The target is a hemerythrin-like domain-containing protein from Pontibacterium.

Target sequence: MASLSDDSLTHYWQQVRDTFAEELYTHFLQEEEGFGAVLEGGLKQRFLSDHVQLRDLLQKTDRASILLFAECLKAHVRFEERELFGWLEQHHSRLLAEAFISHS

Starting nanobody binder, numbered sequentially along the chain: QVQLQESGGGLVQAGGSLRLSCAASGSPLFLMDVDWDRQAPGKQRELVATITILGRTNYADSVKGRFTISRDNAKNTVYLQMNSLKPEDTAVYYCNAEPLFRIGGVSRYWGQGTQVTVSS

In silico complex, binder last:
């Protein structure tokens, strides 16, 4: 028997959605309005498409979608750390500094 | 209710190996940062190893190169592979986890511990 059943995982995810979904959607929107306005080209496309995918997956409660959400979230955070924040620091360093202060 | 259960402890000769398991019920460990701590008799609890949700690992200096933390999402389990064990590794080992999403206000879950004893 798997240590975490599909029913338990679905129940857990429903609790996550009930508790945090609105905050997550608001957070994505705030990032889009702040960073999205200054991003260009492929960075902008990746940043926005990741948020669309994460929003879509958050609404689903099956095991496969929850696992994919976790993988997409990990990939998005790595993209931010490795590519996005370096570009923002180089081109828009004050905006990045303000975002860290506001999001503490 | 989320519960963490450690297993894999026991008695081993110095230079030997053990693999500890931390299995979770009620919540997915792949959405948690997981630590292994240990506490020897009469000593303060110390952090041994961490694995983050992103898969980044960190180790105490005393165990670097000998211990490896890993995660198996399908089994909802985190492991601590302990090689080249020394008598000073003797302790109760605890897993504990910080969830990404704090359901019910809980910031960290703790296991009950598993005894590791390394004899000379």
């Amino acid at each position: 028997m798997a240590s975490l059943s599909d029913d338990s995982l679905t129940h857990y995810w429903q609790q996550v959605r009930d508790t945090f979904a609105e905050e997550l959607y608001t957070h994505f929107l705030q990032e889009e309005e702040g960073f999205g306005a200054v991003l260009e080209g492929g960075l902008k496309q990746r940043f926005l498409s990741d948020h669309v995918q994460l929003r879509d997956l958050l609404q689903k409660t099956d095991r496969a979608s929850i696992l994919l959400f976790a993988e997409c979230l990990k990939a998005h955070v790595r993209f931010e750390e490795r590519e996005l924040f370096g570009w923002l620091e180089q081109h828009h360093s004050r905006l990045l500094a303000e975002a860290f202060i506001s999001h503490s | 209710q989320v519960q963490l259960q450690e297993s894999g402890g026991g008695l081993v000769q110095a230079g030997g190996s053990l693999r500890l398991s931390c299995a979770a019920s009620g919540s997915p460990l792949f959405l948690m940062d997981v630590d292994w701590d240990r506490q020897a008799p009469g000593k303060q609890r110390e952090l041994v190893a961490t694995i983050t949700i992103l898969g980044r690992t960190n180790y105490a200096d005393s165990v670097k190169g000998r211990f490896t933390i890993s995660r198996d999402n399908a089994k909802n389990t985190v492991y601590l592979q302990m090689n080249s064990l020394k008598p000073e590794d003797t302790a109760v080992y605890y897993c504990n986890a910080e969830p990404l999403f704090r359901i019910g206000g809980v910031s960290r879950y703790w296991g009950q511990g598993t005894q590791v004893t390394v004899s000379s």

All structures and outcomes below were computed, and none rests on a binding measurement.

## Trial 1: Leu54Gly, Phe101Glu

In the starting binder, the first reference, CDR2 Leu54 lay against target Lys74 and Val77 and made a backbone hydrogen bond to Arg78. CDR3 Phe101 contacted target Trp13, Val16, Phe20 and Leu24. The variant underperformed badly in silico and could not be placed reliably. Removing one hydrophobic side chain and putting a charge into a nonpolar patch were both plausible causes.

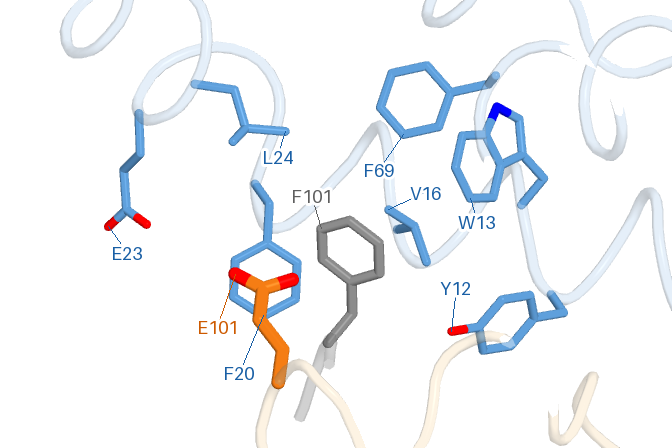
Phe101Glu overlaid on the earlier pose near Trp13, Val16 and Phe20, with the old side chain gray, the new one orange and target residues blue. These views use one predicted model apiece and draw its polar contacts as dashes; the text goes by what most predictions agree on, which may be fewer bonds.

## Trial 2: Pro28Gly, Leu54Met

CDR1 Pro28 rested on target Leu4, Leu9 and Tyr12, and binder Leu54 on target Lys74 and Val77. The modelled interaction became much weaker, with no dependable pose. Glycine may have loosened a loop that proline had stiffened, although the more flexible methionine could also have contributed.

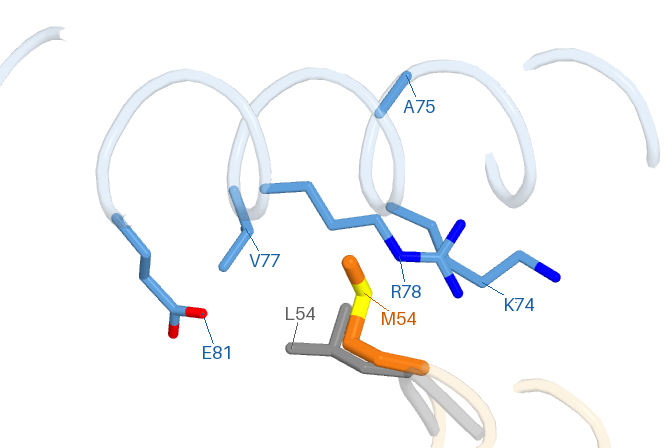
Leu54Met overlaid on the earlier pose near target Lys74, Val77 and Arg78.

## Trial 3: Pro28Ile, Ile53Phe

Binder Pro28 sat against target Leu4, Leu9 and Tyr12, whereas CDR2 Ile53 only grazed target Lys74. This pair fell far below the reference in silico and left the binding mode uncertain. Both replacements were hydrophobic, suggesting that shape or backbone geometry mattered as well as nonpolar character.

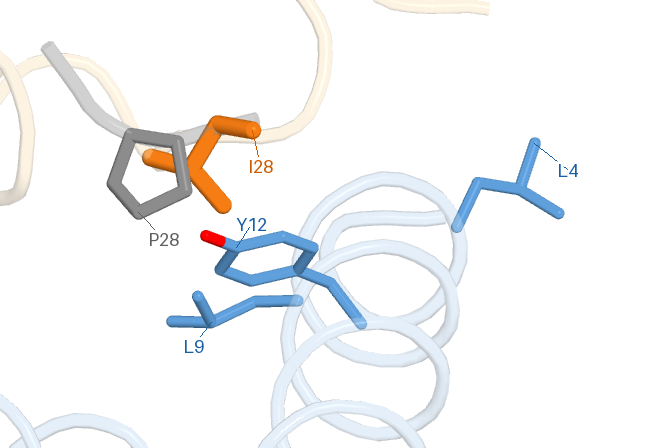
Pro28Ile beside target Leu4, Leu9 and Tyr12.

## Trial 4: Leu31Pro, Ile103Val

CDR1 Leu31 contacted target Tyr12, Trp13 and Ala70, and CDR3 Ile103 contacted target Gln15, Val16 and Phe20. A large weakening of the modelled interaction followed, and no trustworthy complex emerged. Proline may have distorted CDR1, while valine offered less surface for packing.

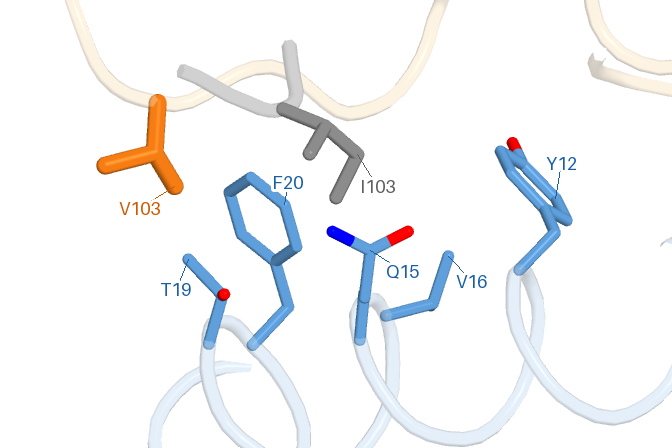
Ile103Val overlaid on the earlier pose near target Gln15, Val16 and Phe20.

## Trial 5: Gly26Leu, Ile53Tyr

CDR1 Gly26 lay at the fringe of target Leu4 and Tyr12, and binder Ile53 hardly reached target Lys74. The variant outperformed the reference in silico and replaced it.

Tyr53 now packed against target Lys74, while Leu26 only brushed target Leu4, Ser8 and Tyr12. An aromatic ring can lie along the aliphatic part of a lysine, which may explain the gain. Binder Leu31 lost its packing on target Tyr12, and framework Lys75 lost a backbone hydrogen bond to target Ser3.

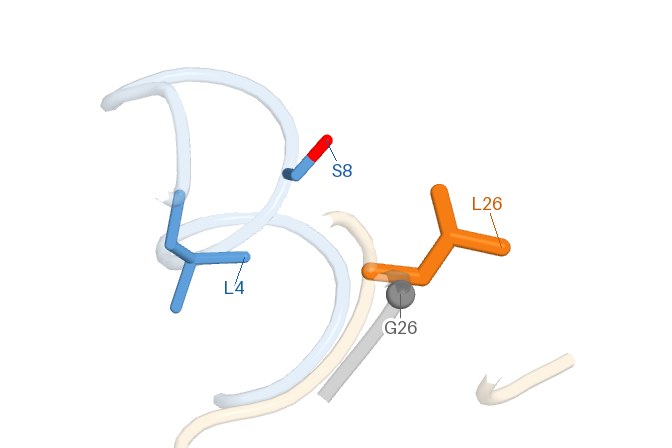
Gly26Leu beside target Leu4 and Ser8.

## Trial 6: Leu26Ala, Leu100Tyr

Both binder leucines made marginal contacts, Leu26 with target Leu4, Ser8 and Tyr12, and CDR3 Leu100 with target Leu73. The modelled interaction grew stronger, and this variant became the reference.

Ala26 remained peripheral, but Tyr100 packed on target Leu73, probably helped by its longer reach. Binder Phe30, Leu31 and Leu54 gained packing on target Leu9, Leu73 and Arg78, respectively. Binder Ser27 eased away from target Tyr12, and Leu31 from target Trp13.

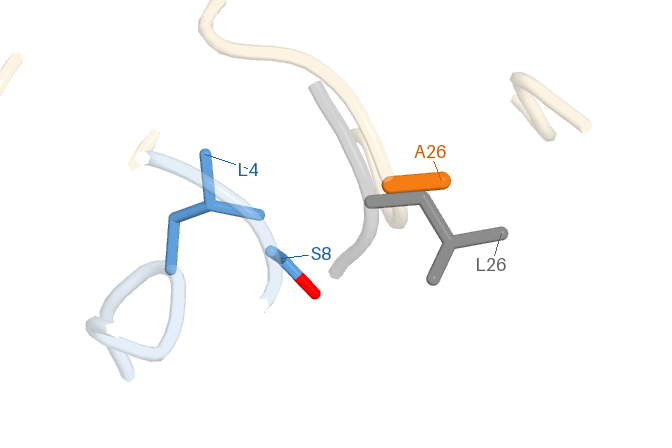
Leu26Ala beside target Leu4 and Ser8.

## Trial 7: Ala26Gly, Phe30Leu

Binder Ala26 skimmed target Leu4, Ser8 and Tyr12, while CDR1 Phe30 covered target Leu9, Ile66, Leu67 and Ala70. In silico, the variant underperformed by a wide margin. Leu30 retained only target Ala70, Gly26 grazed only target Tyr12, and binder Leu31 left target Leu73. Uncompensated loss of packing or a more mobile CDR1 could have been responsible.

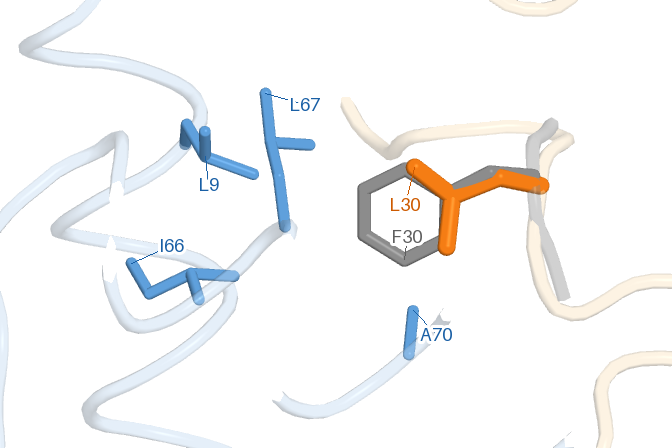
Phe30Leu beside target Leu9, Ile66, Leu67 and Ala70.

## Trial 8: Ala26Leu, Ser27Glu

These CDR1 neighbours both lightly touched target Leu4 and Tyr12, with Ala26 also near target Ser8. The modelled interaction got weaker. Neither new residue reached target Tyr12, and binder Leu31 lost its packing on target Leu73. The two larger side chains together may have displaced the loop.

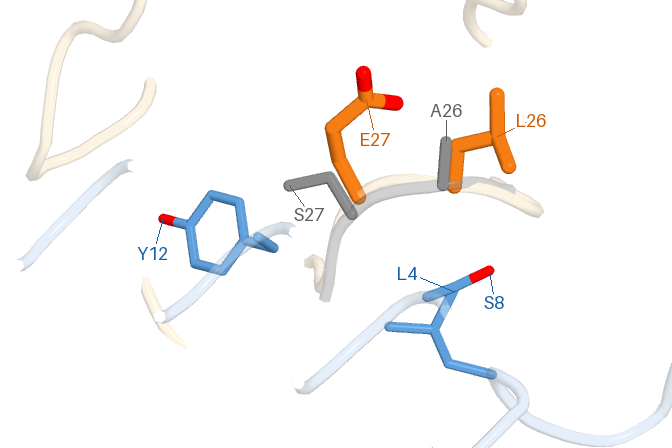
Ala26Leu and Ser27Glu near target Leu4, Ser8 and Tyr12.

## Trial 9: Phe30Tyr, Leu54Ile, Phe101Tyr, Arg102Gly

Binder Phe30 contacted target Leu9, Ile66, Leu67 and Ala70, and binder Leu54 contacted target Lys74, Val77 and Arg78. In CDR3, Phe101 lay among target Trp13, Val16, Phe20, Leu24 and Phe69, while Arg102 grazed target Phe20. The combination strongly underperformed in silico, and its placement was unreliable. Hydroxyl groups in two nonpolar patches may have been costly, but no single mutation could be blamed.

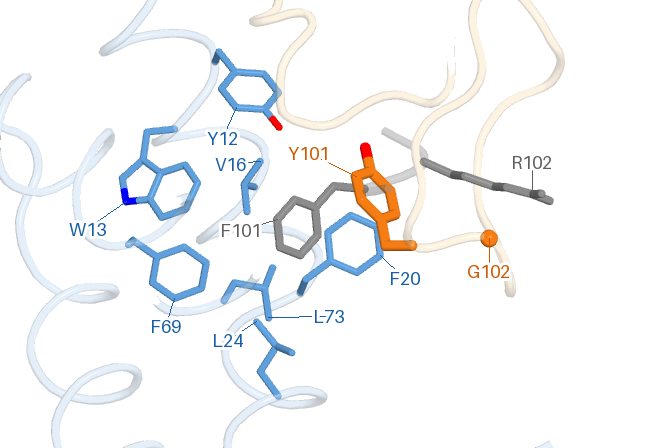
Phe101Tyr and Arg102Gly overlaid on the earlier pose near target Trp13, Val16, Phe20 and Phe69.

## Trial 10: Ser27Glu, Phe30Ala, Leu54Ile, Gly55Glu

Binder Ser27 skimmed target Leu4 and Tyr12, and Phe30 covered target Leu9, Ile66, Leu67 and Ala70. In CDR2, Leu54 lay on target Lys74, Val77 and Arg78, while Gly55 had no stable contact. The result was a stronger modelled interaction, and all four mutations entered the reference.

Glu55 packed against target Lys74 and formed a salt bridge with it, while binder Tyr53 moved from that lysine to target Leu73 and Val77. Ile54 preserved the leucine's contacts, including the backbone hydrogen bond to target Arg78. Glu27 packed on target Tyr12, Ala30 merely brushed target Ala70, and binder Leu31 exchanged target Leu73 for Trp13. The new charge pair and repacking may have offset the lost phenylalanine. Ser27Glu and Leu54Ile had each appeared in an underperforming variant, so their value could not be judged apart from their partners.

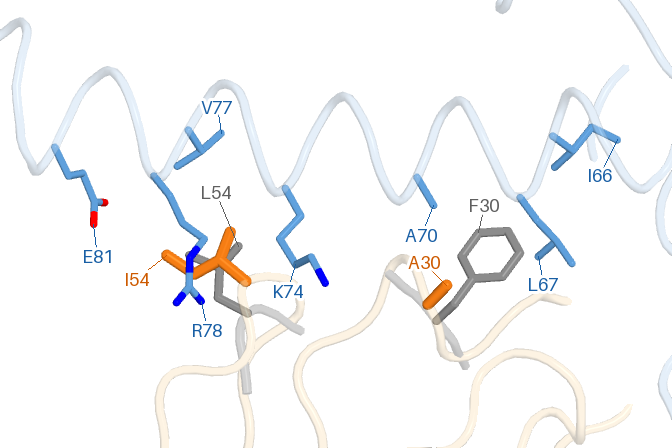
Leu54Ile and Phe30Ala with target Leu67, Ala70, Lys74, Val77 and Arg78.

## Trial 11: Pro28Phe, Phe101His

Binder Pro28 rested on target Leu9 and Tyr12, and binder Phe101 on target Trp13, Val16, Phe20 and Phe69. The modelled interaction weakened sharply, leaving no credible pose. Phenylalanine lacked proline's backbone constraint, and histidine was probably too polar for the hydrophobic patch.

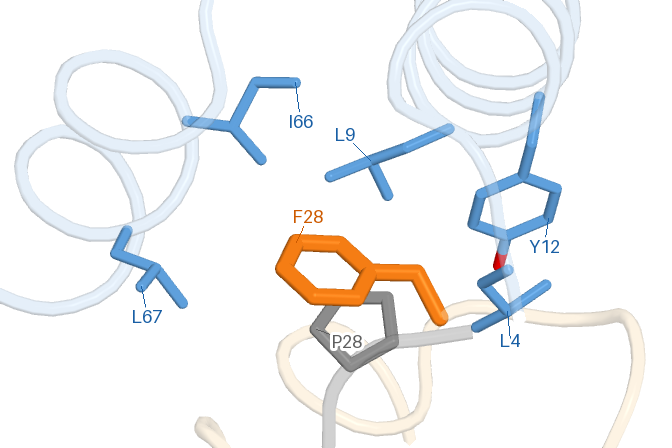
Pro28Phe near target Leu4, Leu9 and Tyr12.

## Trial 12: Tyr53Asp, Arg56Phe

In CDR2, Tyr53 lay against target Leu73 and Val77, and Arg56 formed a salt bridge with target Glu81. This variant greatly underperformed the reference in silico. Asp53 only grazed target Lys74, and Phe56 barely reached target Arg78 and Glu81. CDR3 gained some packing, including binder Phe101 on target Leu24, but this apparently could not replace the lost aromatic contact and charge pair.

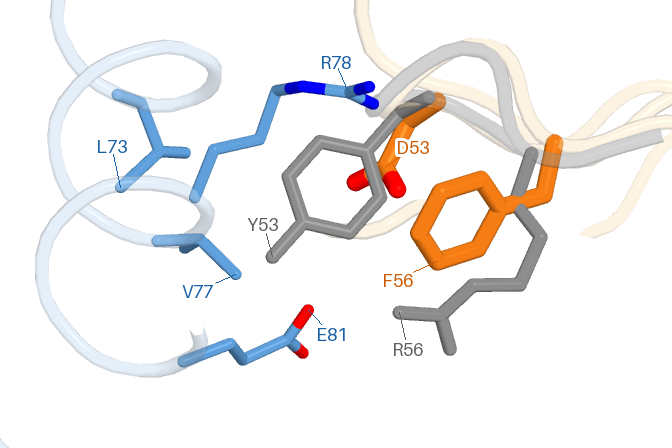
Tyr53Asp and Arg56Phe near target Leu73, Val77, Arg78 and Glu81.

## Trial 13: Arg102Leu, Ile103Leu

Binder Arg102 made slight contact with target Phe20, and Ile103 packed against target Tyr12 and Gln15. The modelled interaction was far weaker, and the binder could not be positioned with confidence. The contacts offered little explanation, although altered branching or the loss of a charge might have changed the shape of CDR3.

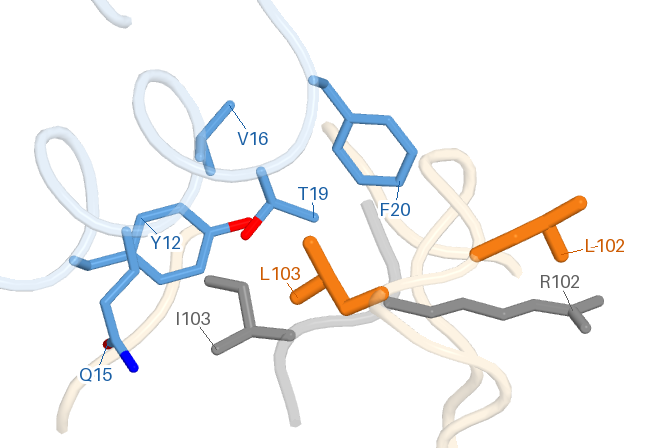
Arg102Leu and Ile103Leu near target Tyr12, Gln15, Val16 and Phe20.

## Trial 14: Glu27Asp, Leu31Ile

Binder Glu27 lay on target Tyr12, and Leu31 on target Trp13 and Ala70. The pair underperformed severely in silico and gave no reliable binding mode. Both mutations preserved chemical class, so the shorter reach of aspartate or the branching of isoleucine next to the backbone may have spoiled a close fit.

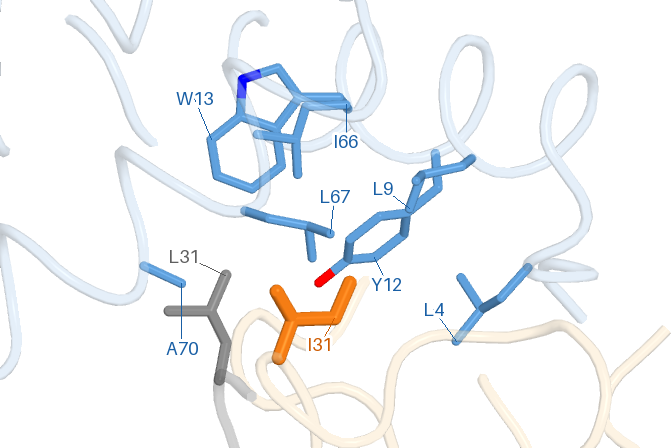
Leu31Ile near target Tyr12, Trp13 and Ala70.

## Trial 15: Tyr53Gly, Glu55Gly

Binder Tyr53 covered target Leu73 and Val77, while Glu55 paired with target Lys74. Replacing both made the modelled interaction much weaker. The glycines scarcely touched target Lys74, which now lay near the like charge of binder framework Arg71, and binder Phe101 lost target Phe69. Glu55 may therefore have buffered repulsion as well as supplying a salt bridge, though the loss of tyrosine confounded this reading.

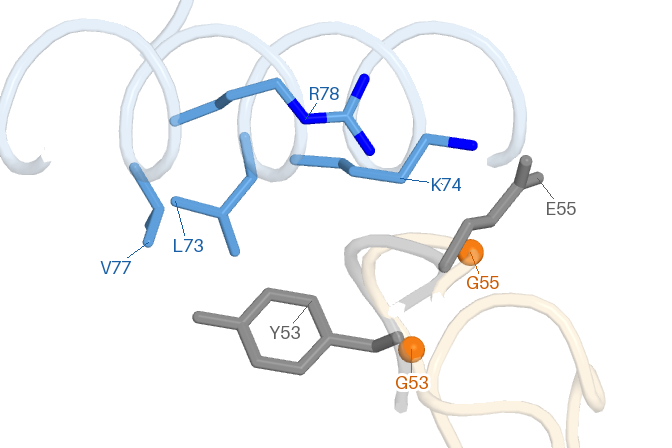
Tyr53Gly and Glu55Gly near target Leu73, Lys74 and Val77.

## Trial 16: Ala30Ile, Ile103Thr

Binder Ala30 just touched target Ala70, and Ile103 lay against target Tyr12 and Gln15. The variant underperformed in silico.

Ile30 packed on target Met1, Trp13, Ile66, Leu67 and Ala70 and made a backbone hydrogen bond to Tyr12, while Thr103 had no stable contact. The pose shifted, separating binder Tyr53 from target Val77 and breaking the hydrogen bond between binder Ile54 and target Arg78. The extra CDR1 packing seemed to come at the expense of the other loops.

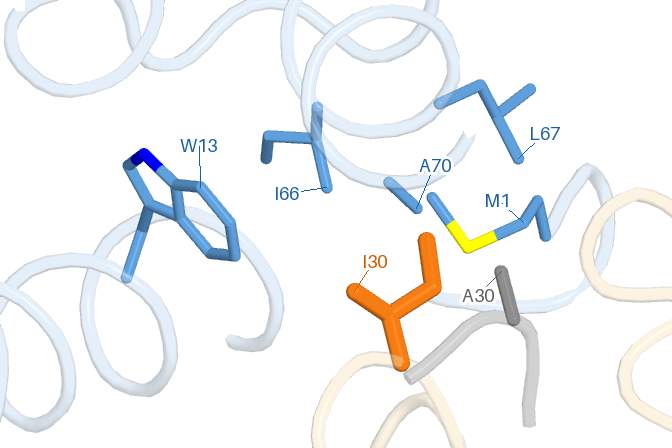
Ala30Ile among target Met1, Trp13, Ile66, Leu67 and Ala70.

## Trial 17: Ala30Val, Ile54Leu, Arg102Met, Ile103Val

Binder Ala30 and Arg102 grazed target Ala70 and Phe20, respectively. Binder Ile54 contacted target Lys74, Val77 and Arg78, and binder Ile103 contacted target Tyr12 and Gln15. The modelled interaction became far weaker.

Val30 packed on target Ala70, Val103 added target Val16, and Met102 stayed marginal. Leu54 kept the backbone hydrogen bond to target Arg78 but no longer packed against it. Binder Tyr53 returned from target Leu73 and Val77 to Lys74, and binder Leu31 traded target Trp13 for Leu73. This partial reversal of the trial 10 repacking may have contributed, but the contacts did not fully explain so large a loss.

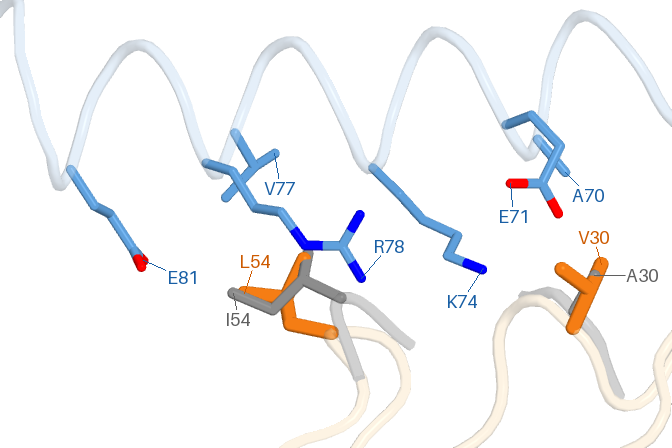
Ile54Leu and Ala30Val near target Ala70, Lys74, Val77 and Arg78.

## Best design and what the predictions favor

The trial 10 variant was the best overall. It far outperformed the starting binder in silico and had a confidently predicted interface, carrying Gly26Ala, Ser27Glu, Phe30Ala, Ile53Tyr, Leu54Ile, Gly55Glu and Leu100Tyr.

Final sequence: QVQLQESGGGLVQAGGSLRLSCAASAEPLALMDVDWDRQAPGKQRELVATITYIERTNYADSVKGRFTISRDNAKNTVYLQMNSLKPEDTAVYYCNAEPYFRIGGVSRYWGQGTQVTVSS

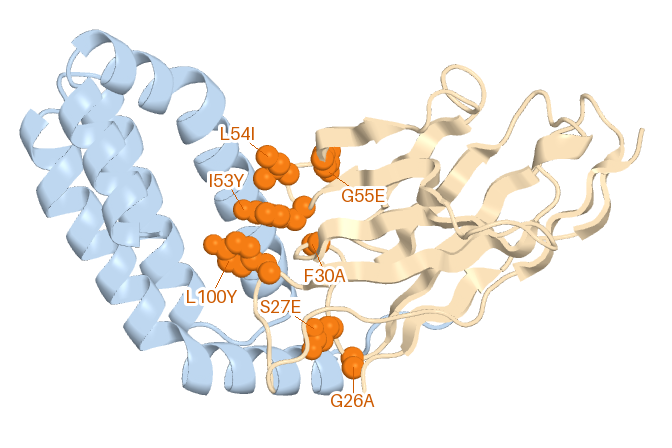
The final complex, with the target pale blue, the binder pale orange and side chains that differ from the start as orange spheres.

No mutation was tested alone, so the preferences at individual positions remained inferences. On the target's hydrophobic helical surface, the predictions favored keeping binder Phe101 against target Trp13, Val16, Phe20 and Phe69, and binder Ile103 against target Tyr12 and Gln15. In CDR1, they favored rigid Pro28 on target Leu9 and Tyr12, and Leu31 on target Trp13 and Ala70. Every variant that altered one of these four binder positions underperformed. The best CDR1 also had small alanines at 26 and 30, and a glutamate at 27 long enough to lie on target Tyr12.

Along the target helix from Leu73 to Glu81, the predictions favored hydrophobic packing flanked by complementary charges. This meant binder tyrosines at 53 and 100 over target Leu73, with Tyr53 also on Val77, and a branched aliphatic residue at 54 whose backbone could bond to target Arg78. Acidic binder Glu55 matched target Lys74, and basic binder Arg56 matched target Glu81.

The predictions argued against polar groups at binder position 101, stripping side chains or salt bridges from CDR2, and adding bulk at position 30 that cost contacts elsewhere. Even conservative replacements could not be assumed harmless at the closely fitted CDR1 and CDR3 positions.